# Binding a helical face and a strand edge on an HK97 gp10 family protein

A tryptophan near the target's C-terminus was the landmark of this site, its broad ring lying against the binder's first helix. The target was an HK97 gp10 family phage protein from Bacillota, and the binder an 80-residue minibinder. Everything said here about binding, structures and outcomes alike, comes from computational prediction rather than measurement.

Target sequence: MSEMADRVQEVIDRKIAGSYALLEDWAGTLEGYAKENAPWTDRTANARQGLNGGVEVYDNHFVLYLAHGVEYGIWLEIAHGGNYAIIRPTFDAHMSRIRNTVHEYWSD

Starting binder: SKAEARVLRLAQRSMEKFSNKREGYIIEITLGPPPDAEDATELEKRARALAEKLSGTLTLDSYSKAFIQLAVEEVEAEEN

Computed backbone of the complex, before any changes:
């Protein structure tokens, strides 16, 4: 590996590490939004507490996720013609900003 | 240097591949080398093949090392 390649690799490695941190911040934001905005009542008590966001690290990519922590969460997402959904609406509300933030980070 | 800046720009564009996949109620956002990209450049295809040949697996590390090496070779060849 040449000296130029080493210097470029150093920058790329920092960008990868920073991307994880950036996505973890977004995971917390998505989780908070979902918990605050879920349209169902406390009668489904454990479902709101079970909403979780996170980042999974794989060998060749990251996965930013927001998921139900309870088994009946999928029912909530499809119930009442979609009026109880929160995972997809949360991503739809934030996707453009997530995408732009990541792009700006990698372009800088 | 000018060559170094160009190699960095190529590497940044290759690593910033953003896909939005939905499987049930989990939305997957990926950054890094395209696993099966139909729009992969020739350099990206060669980098993926080289990374798998040299390290046995395609990882962010093995892909980026292979890509950068090939990009340096290409940029230096263009300067000569």
């Amino acid at each position: 590996m040449s000296e130029m390649a080493d210097r470029v690799q150093e920058v790329i490695d920092r960008k990868i590490a920073g991307s994880y941190a950036l996505l973890e911040d977004w995971a917390g934001t998505l989780e908070g939004y979902a918990k605050e905005n879920a349209p169902w009542t406390d009668r489904t008590a454990n479902a709101r507490q079970g909403l979780n966001g996170g980042v999974e690290v794989y060998d060749n990519h990251f996965v930013l996720y927001l998921a139900h922590g309870v088994e009946y969460g999928i029912w909530l997402e499809i119930a009442h013609g979609g009026n109880y959904a929160i995972i997809r609406p949360t991503f739809d509300a934030h996707m453009s900003r997530i995408r732009n933030t990541v792009h700006e980070y990698w372009s800088d | 240097s000018k060559a170094e800046a160009r190699v960095l720009r190529l590497a940044q564009r290759s690593m910033e591949k953003f896909s939005n996949k939905r499987e049930g109620y989990i939305i997957e956002i990926t950054l890094g080398p395209p696993p099966d990209a139909e729009d992969a450049t020739e350099l990206e295809k060669r980098a993926r093949a080289l990374a798998e040949k040299l390290s046995g697996t395609l990882t962010l590390d093995s892909y980026s090392k292979a890509f950068i090496q090939l990009a340096v070779e290409e940029v230096e060849a263009e300067e000569n």

That tryptophan was target W106. Beside it, binder helices 1 and 3 lay along the target's N-terminal helix, while binder strand 2 ran next to the target strand spanning H61 to H68. Each mutant was made from the best design so far, called the reference, and compared with it. Mutations always refer to the binder.

## The helical face and the neighbouring strand

The first mutant combined Q12I and S64T. Binder Q12, in helix 1, had rested on target W106 and hydrogen-bonded to its backbone, while binder S64, in helix 3, had bonded to target Q9. Predicted affinity was far lower. The mutant could not be placed reliably on the target, so lost hydrogen bonds, or β-branched side chains that suit helices poorly, were only possible explanations.

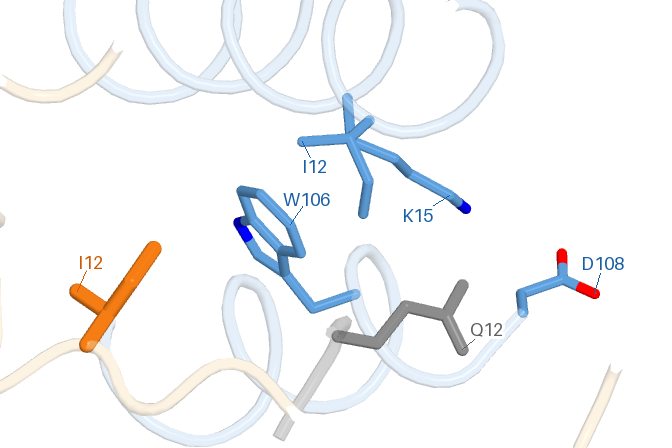
Q12I, with the mutant laid onto the reference pose near target I12, K15, W106 and D108; in close-ups the old side chain is gray, the new one orange and target residues blue. Each close-up shows one of several predicted models, with close polar atoms joined by dashes; some don't hold up in repeat predictions, and the text doesn't count them.

I26R changed a strand 2 residue that had leaned on target Y65. The predicted effect was positive, and this mutant became the reference. The arginine kept that contact, added target V63 and formed a salt bridge with target E56. Its long stem probably covered the sheet much as isoleucine had, while its charged tip reached an acid that isoleucine could not use.

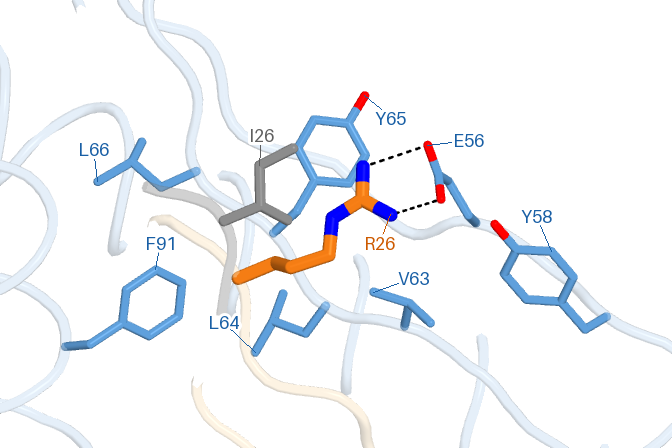
I26R beside target E56, V63 and Y65.

M15Q and I68R came next. Binder M15, in helix 1, had touched target I16 and W106, and binder I68, in helix 3, had sat against target A5, V8 and Q9. The calculation strongly disfavored the pair and gave no dependable arrangement of the complex. Putting polar groups on two largely hydrophobic patches was the likely cost, though either mutation could have dominated.

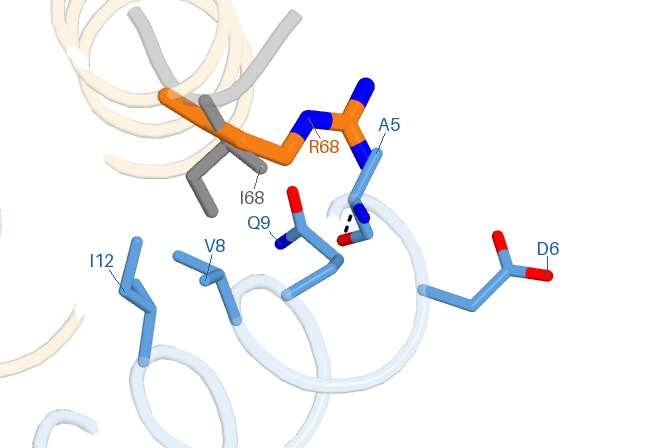
I68R among target A5, V8, Q9 and I12.

T30E altered a strand 2 contact with target H61, and its partner K65T altered a helix 3 residue whose backbone had bonded to target Q9. This was a much poorer predicted binder. Its position on the target was too uncertain for contacts to explain why.

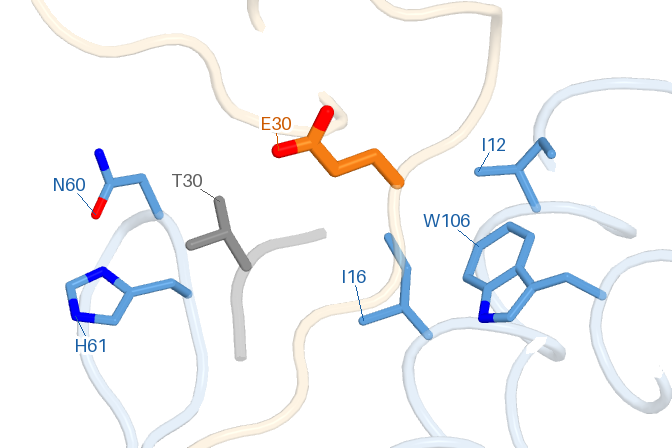
T30E near target N60 and H61, with the mutant laid onto the reference pose.

## The two ends of the target strand

Y25N and T57K changed two binder loops. In the reference, binder Y25 had made a backbone hydrogen bond with target L66 and touched target I87, whereas binder T57 had no lasting partner. Predicted affinity was higher, and both mutations were carried forward. Binder N25 now bonded to the backbone of target H68 through both its main chain and its side chain, and binder K57 formed a salt bridge with target D59, although the bridge from binder R22 to target D92 was lost. Better strand pairing, the new charge pair or both could have been responsible.

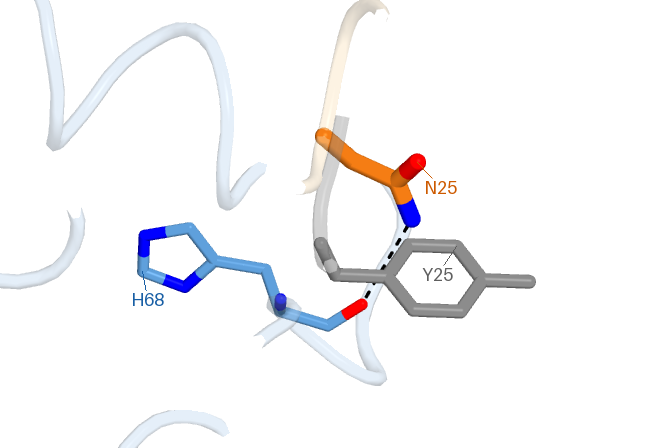
Y25N at target H68, with the old binder laid onto the new pose.

L60I moved the branch point of a helix 3 side chain that had nestled against target I16, N60 and F62, with its backbone bonded to target D59. The change was expected to hurt. Isoleucine retained those partners and added target H61, but binder F18 and I29 lost target I98, and binder L31 lost target V102. The different shape may have shifted the binder away from the target's C-terminal helix.

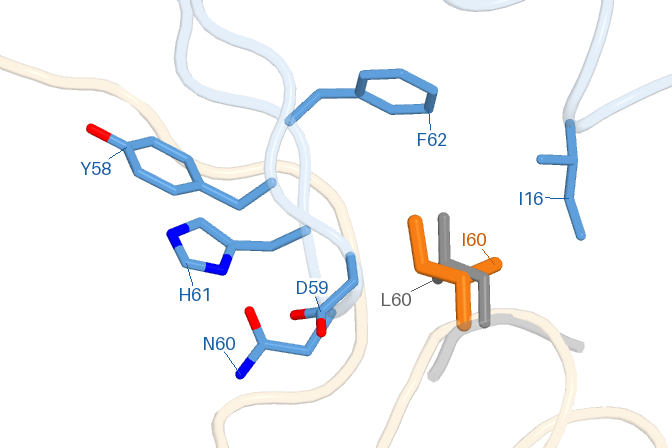
L60I among target I16, D59, N60, H61 and F62.

## The target's terminal helices

Q12I returned, this time with E16R. Both original helix 1 residues had touched target W106, with binder Q12 bonded to its backbone and binder E16 to target H103. The predicted effect was negative. Binder I12 lay against target K15, W106 and D108, and binder R16 formed a salt bridge with that aspartate, but the original hydrogen bonds were gone. Binder N25 also lost its main-chain pairing with target H68. The new contacts apparently did not make up for these losses.

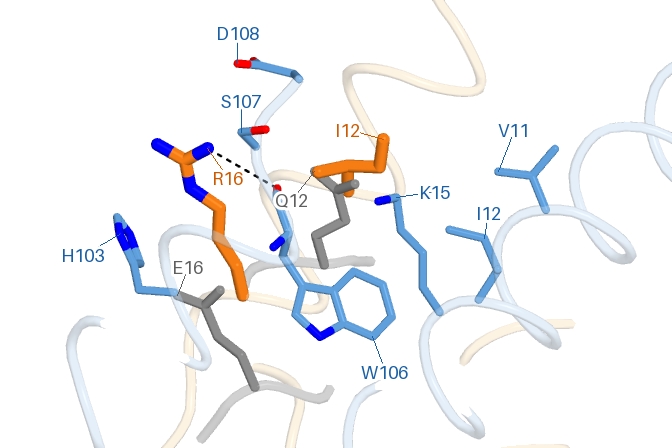
E16R and Q12I near target K15, H103, W106 and D108.

F18L trimmed a strand 1 residue that had contacted target I98, R99 and V102, and S62A changed a helix 3 residue with no persistent target contact. Predicted affinity was essentially unchanged, so the reference stood. Leucine still reached target R99 and V102, and the alanine remained unengaged, suggesting that the aromatic ring was dispensable.

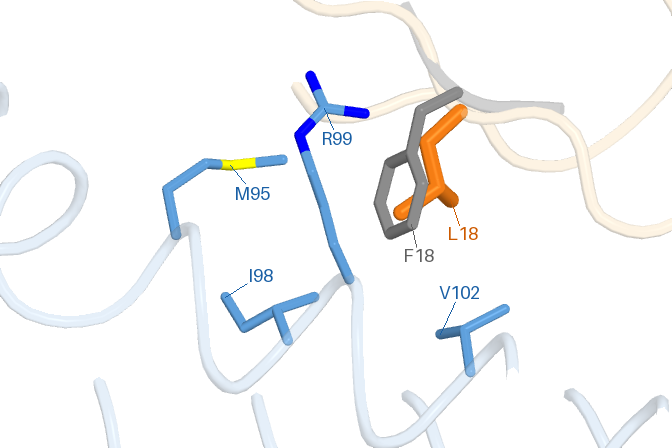
F18L facing target M95, I98, R99 and V102.

In the K57Y and I68A mutant, the residues replaced were the lysine paired with target D59 and the isoleucine lying on target A5, V8 and Q9. It was a poorer predicted binder. The tyrosine found no regular partner, and the alanine reached only target Q9. A salt bridge and hydrophobic packing disappeared together, and either loss could have mattered.

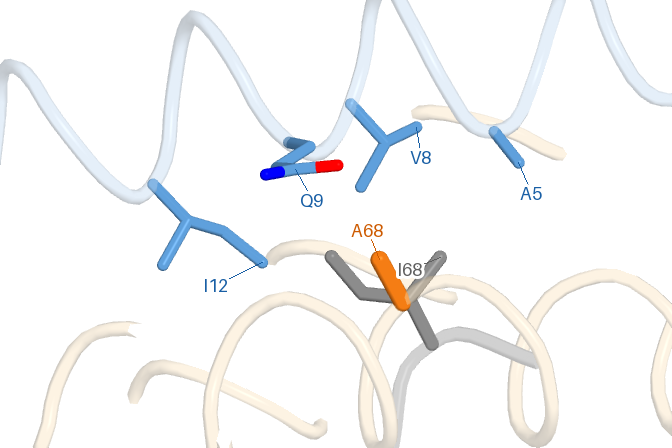
I68A opposite target A5, V8, Q9 and I12.

E16A was then combined with F18L. Binder E16 had bonded to target H103 and touched W106, and binder F18 had covered target I98, R99 and V102. The calculation favored this mutant, which became the reference. Binder A16 kept only target W106, and binder L18 kept target R99 and V102. Since F18L had been neutral alongside S62A, E16A was the likelier contributor, though it was never tested alone. Alanine stabilizes helices, and it may have avoided the cost of partly burying a carboxylate beside the tryptophan.

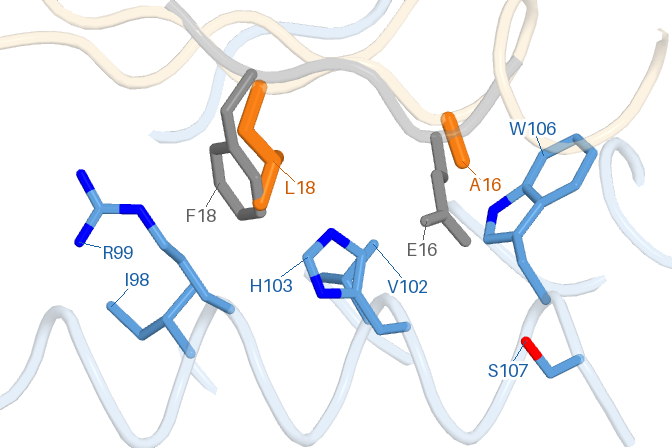
E16A and F18L along target R99, V102, H103 and W106.

## The shared sheet and its flanks

L31F and K65Y introduced two aromatic rings. Binder L31, in strand 2, had fitted against target L23 and F62 and paired with the F62 backbone, while binder K65 had only grazed target M1 and Q9. Predicted affinity fell sharply. Binder F31 touched target S19, F62 and W106 but lacked the L23 contact and the backbone bond, and binder Y65 rested on target M1. At the other end of the strand, binder N25 lost its bonds to target H68. A ring too bulky for the leucine's niche may have disturbed the pairing, although K65Y could not be cleared.

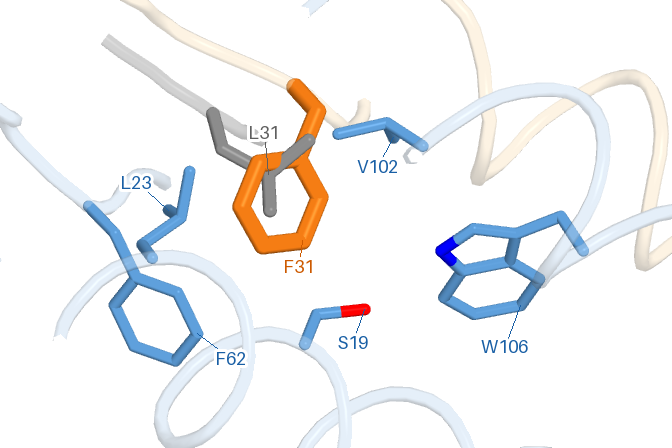
L31F among target S19, L23, F62, V102 and W106.

R26E reversed the charge of the residue that had paired with target E56 and lain over Y65 and A67, while I68V shortened the side chain on target A5, V8 and Q9. The predicted effect was strongly negative. Binder E26 retained only target A67, and binder V68 lost target Q9. Swapping a salt bridge for probable repulsion fitted the earlier I26R result, but thinner helix packing may have contributed.

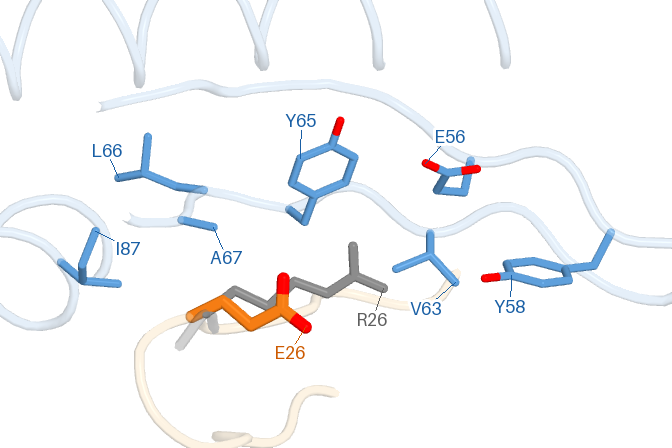
R26E near target E56, Y65 and A67.

L18S and T30S placed serines where the binder had touched target R99 and V102, and target H61, respectively. The pair was disfavored by the calculation. Both serines made only glancing contact, binder Q12 came away from target W106, and binder N25 lost its main-chain bond to target H68. The smaller side chains probably left too little surface to keep the binder seated.

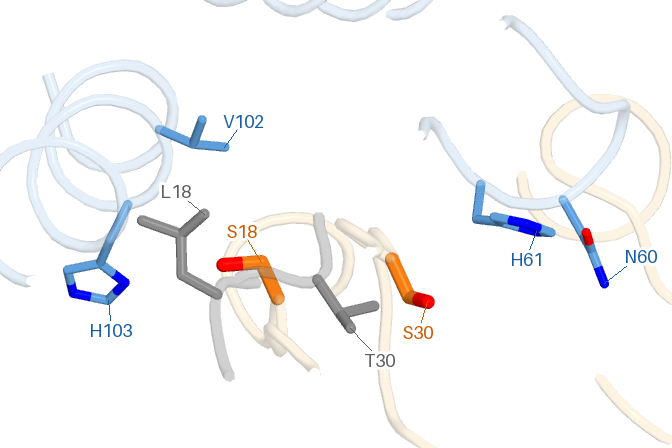
L18S and T30S with target N60, H61, V102 and H103, the old binder laid onto the new pose.

Another mutant joined L18Y to N25S. Binder L18 had lain on target R99 and V102, and binder N25 had bonded to target H68 and touched I74. The result was a far poorer predicted binder. The tyrosine bonded to the backbone of target R99 and reached H103. Meanwhile binder S25 paired with target L66, and binder I27 moved its backbone bond from target L66 to L64, so the strand had slipped by two residues. Binder Y25 had also paired with target L66, which suggested that asparagine helped set the register, although neither comparison isolated it.

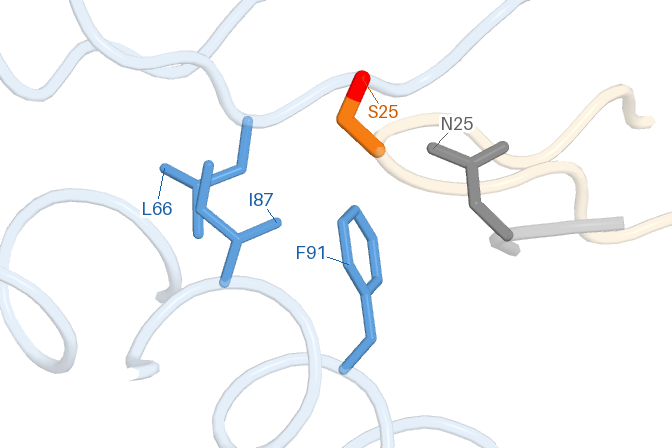
N25S near target L66, I87 and F91, with the old binder laid onto the new pose.

M15L and I27L exchanged one hydrophobic side chain for another at two sites. Binder M15 had contacted target I12, I16 and W106, and binder I27 had touched target I87, R88 and F91 while pairing with L66. The calculation showed no real preference, and the reference was retained. The leucines gave up target I16 and I87, respectively, but kept the other partners. Both positions seemed to tolerate a modest change of shape.

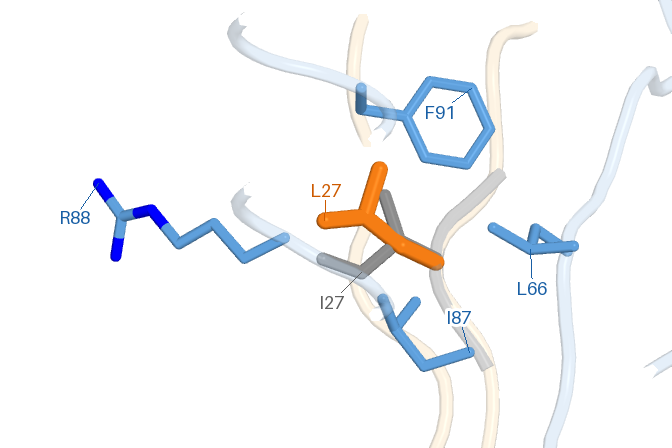
I27L beside target L66, I87, R88 and F91.

E4G and E28P replaced two glutamates. Binder E4, in helix 1, had touched target M4 and formed a salt bridge with R7, and binder E28, in strand 2, had rested on target V63. Together the mutations were expected to hurt. Glycine lost the salt bridge and merely brushed the target. Proline still touched target V63, but binder N25 and I27 lost their main-chain bonds to target H68 and L66. Glycine tends to loosen helices and proline to distort strands, so either was a plausible cause.

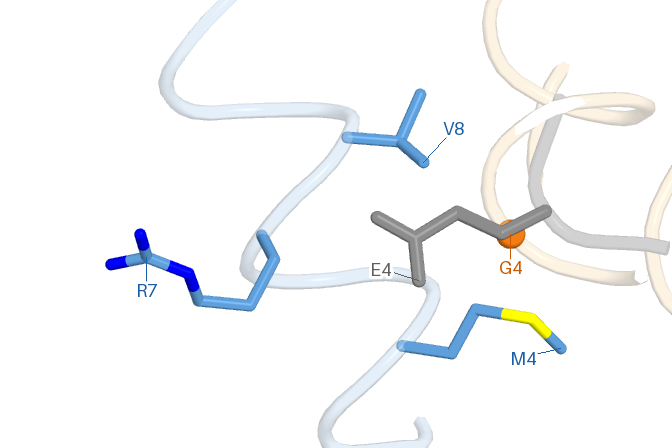
E4G opposite target M4, R7 and V8.

N20W enlarged a strand 1 residue that had scarcely reached target M95 and R99, and L31D put an acid where leucine had met target L23 and F62. Predicted affinity was much lower. The tryptophan settled on target M95. The aspartate kept the backbone bond to target F62 and bonded to target S19, but lost the hydrophobic packing. Burying a charge there was probably costly, though the tryptophan's share was unknown.

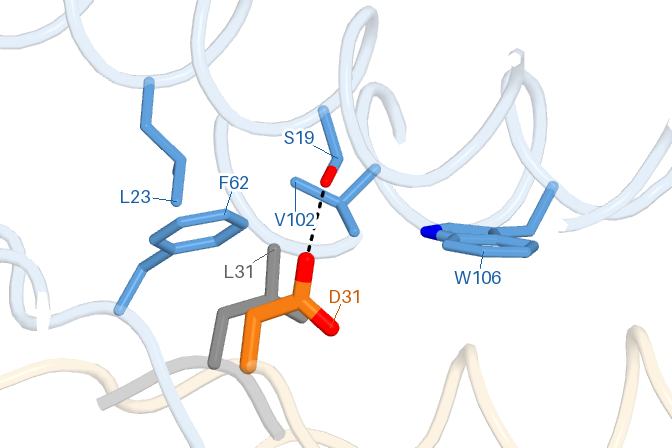
L31D among target S19, L23, F62, V102 and W106.

## The whole interface

The best design overall carried E16A, F18L, Y25N, I26R and T57K. It was a far better predicted binder than the starting design, and its interface was modelled with confidence.

Final binder: SKAEARVLRLAQRSMAKLSNKREGNRIEITLGPPPDAEDATELEKRARALAEKLSGKLTLDSYSKAFIQLAVEEVEAEEN

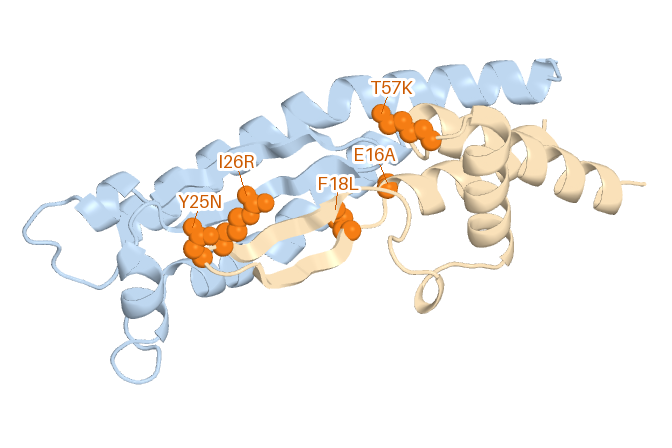
The final complex, with the target pale blue, the binder pale orange and the side chains that differ from the start shown as orange spheres.

The predictions favored a binder that extended the target's sheet, with binder positions 25, 27, 29 and 31 paired to the backbones of target H68, L66, L64 and F62. The preferred strand had asparagine at 25, aliphatic residues at 27 and 29, and leucine at 31. Around it, the favored design placed positive side chains at binder 26 and 57, opposite target E56 and D59. Of the retained mutations, only I26R was tested alone.

On the helical face, the predictions favored keeping substantial hydrophobic side chains at binder 15 and 68, leucine over isoleucine at 60, and the polar contacts of binder E4, Q12 and S64. Alanine sufficed at binder 16 beside target W106, and either leucine or phenylalanine served at binder 18.

The calculation disfavored mutants with an acid facing target E56, a ring or a charge at binder 31, small or polar residues on the hydrophobic patches, or glycine and proline within the contacting helix and strand. These warnings came from paired mutations, so they were firmer for the combinations than for any single residue.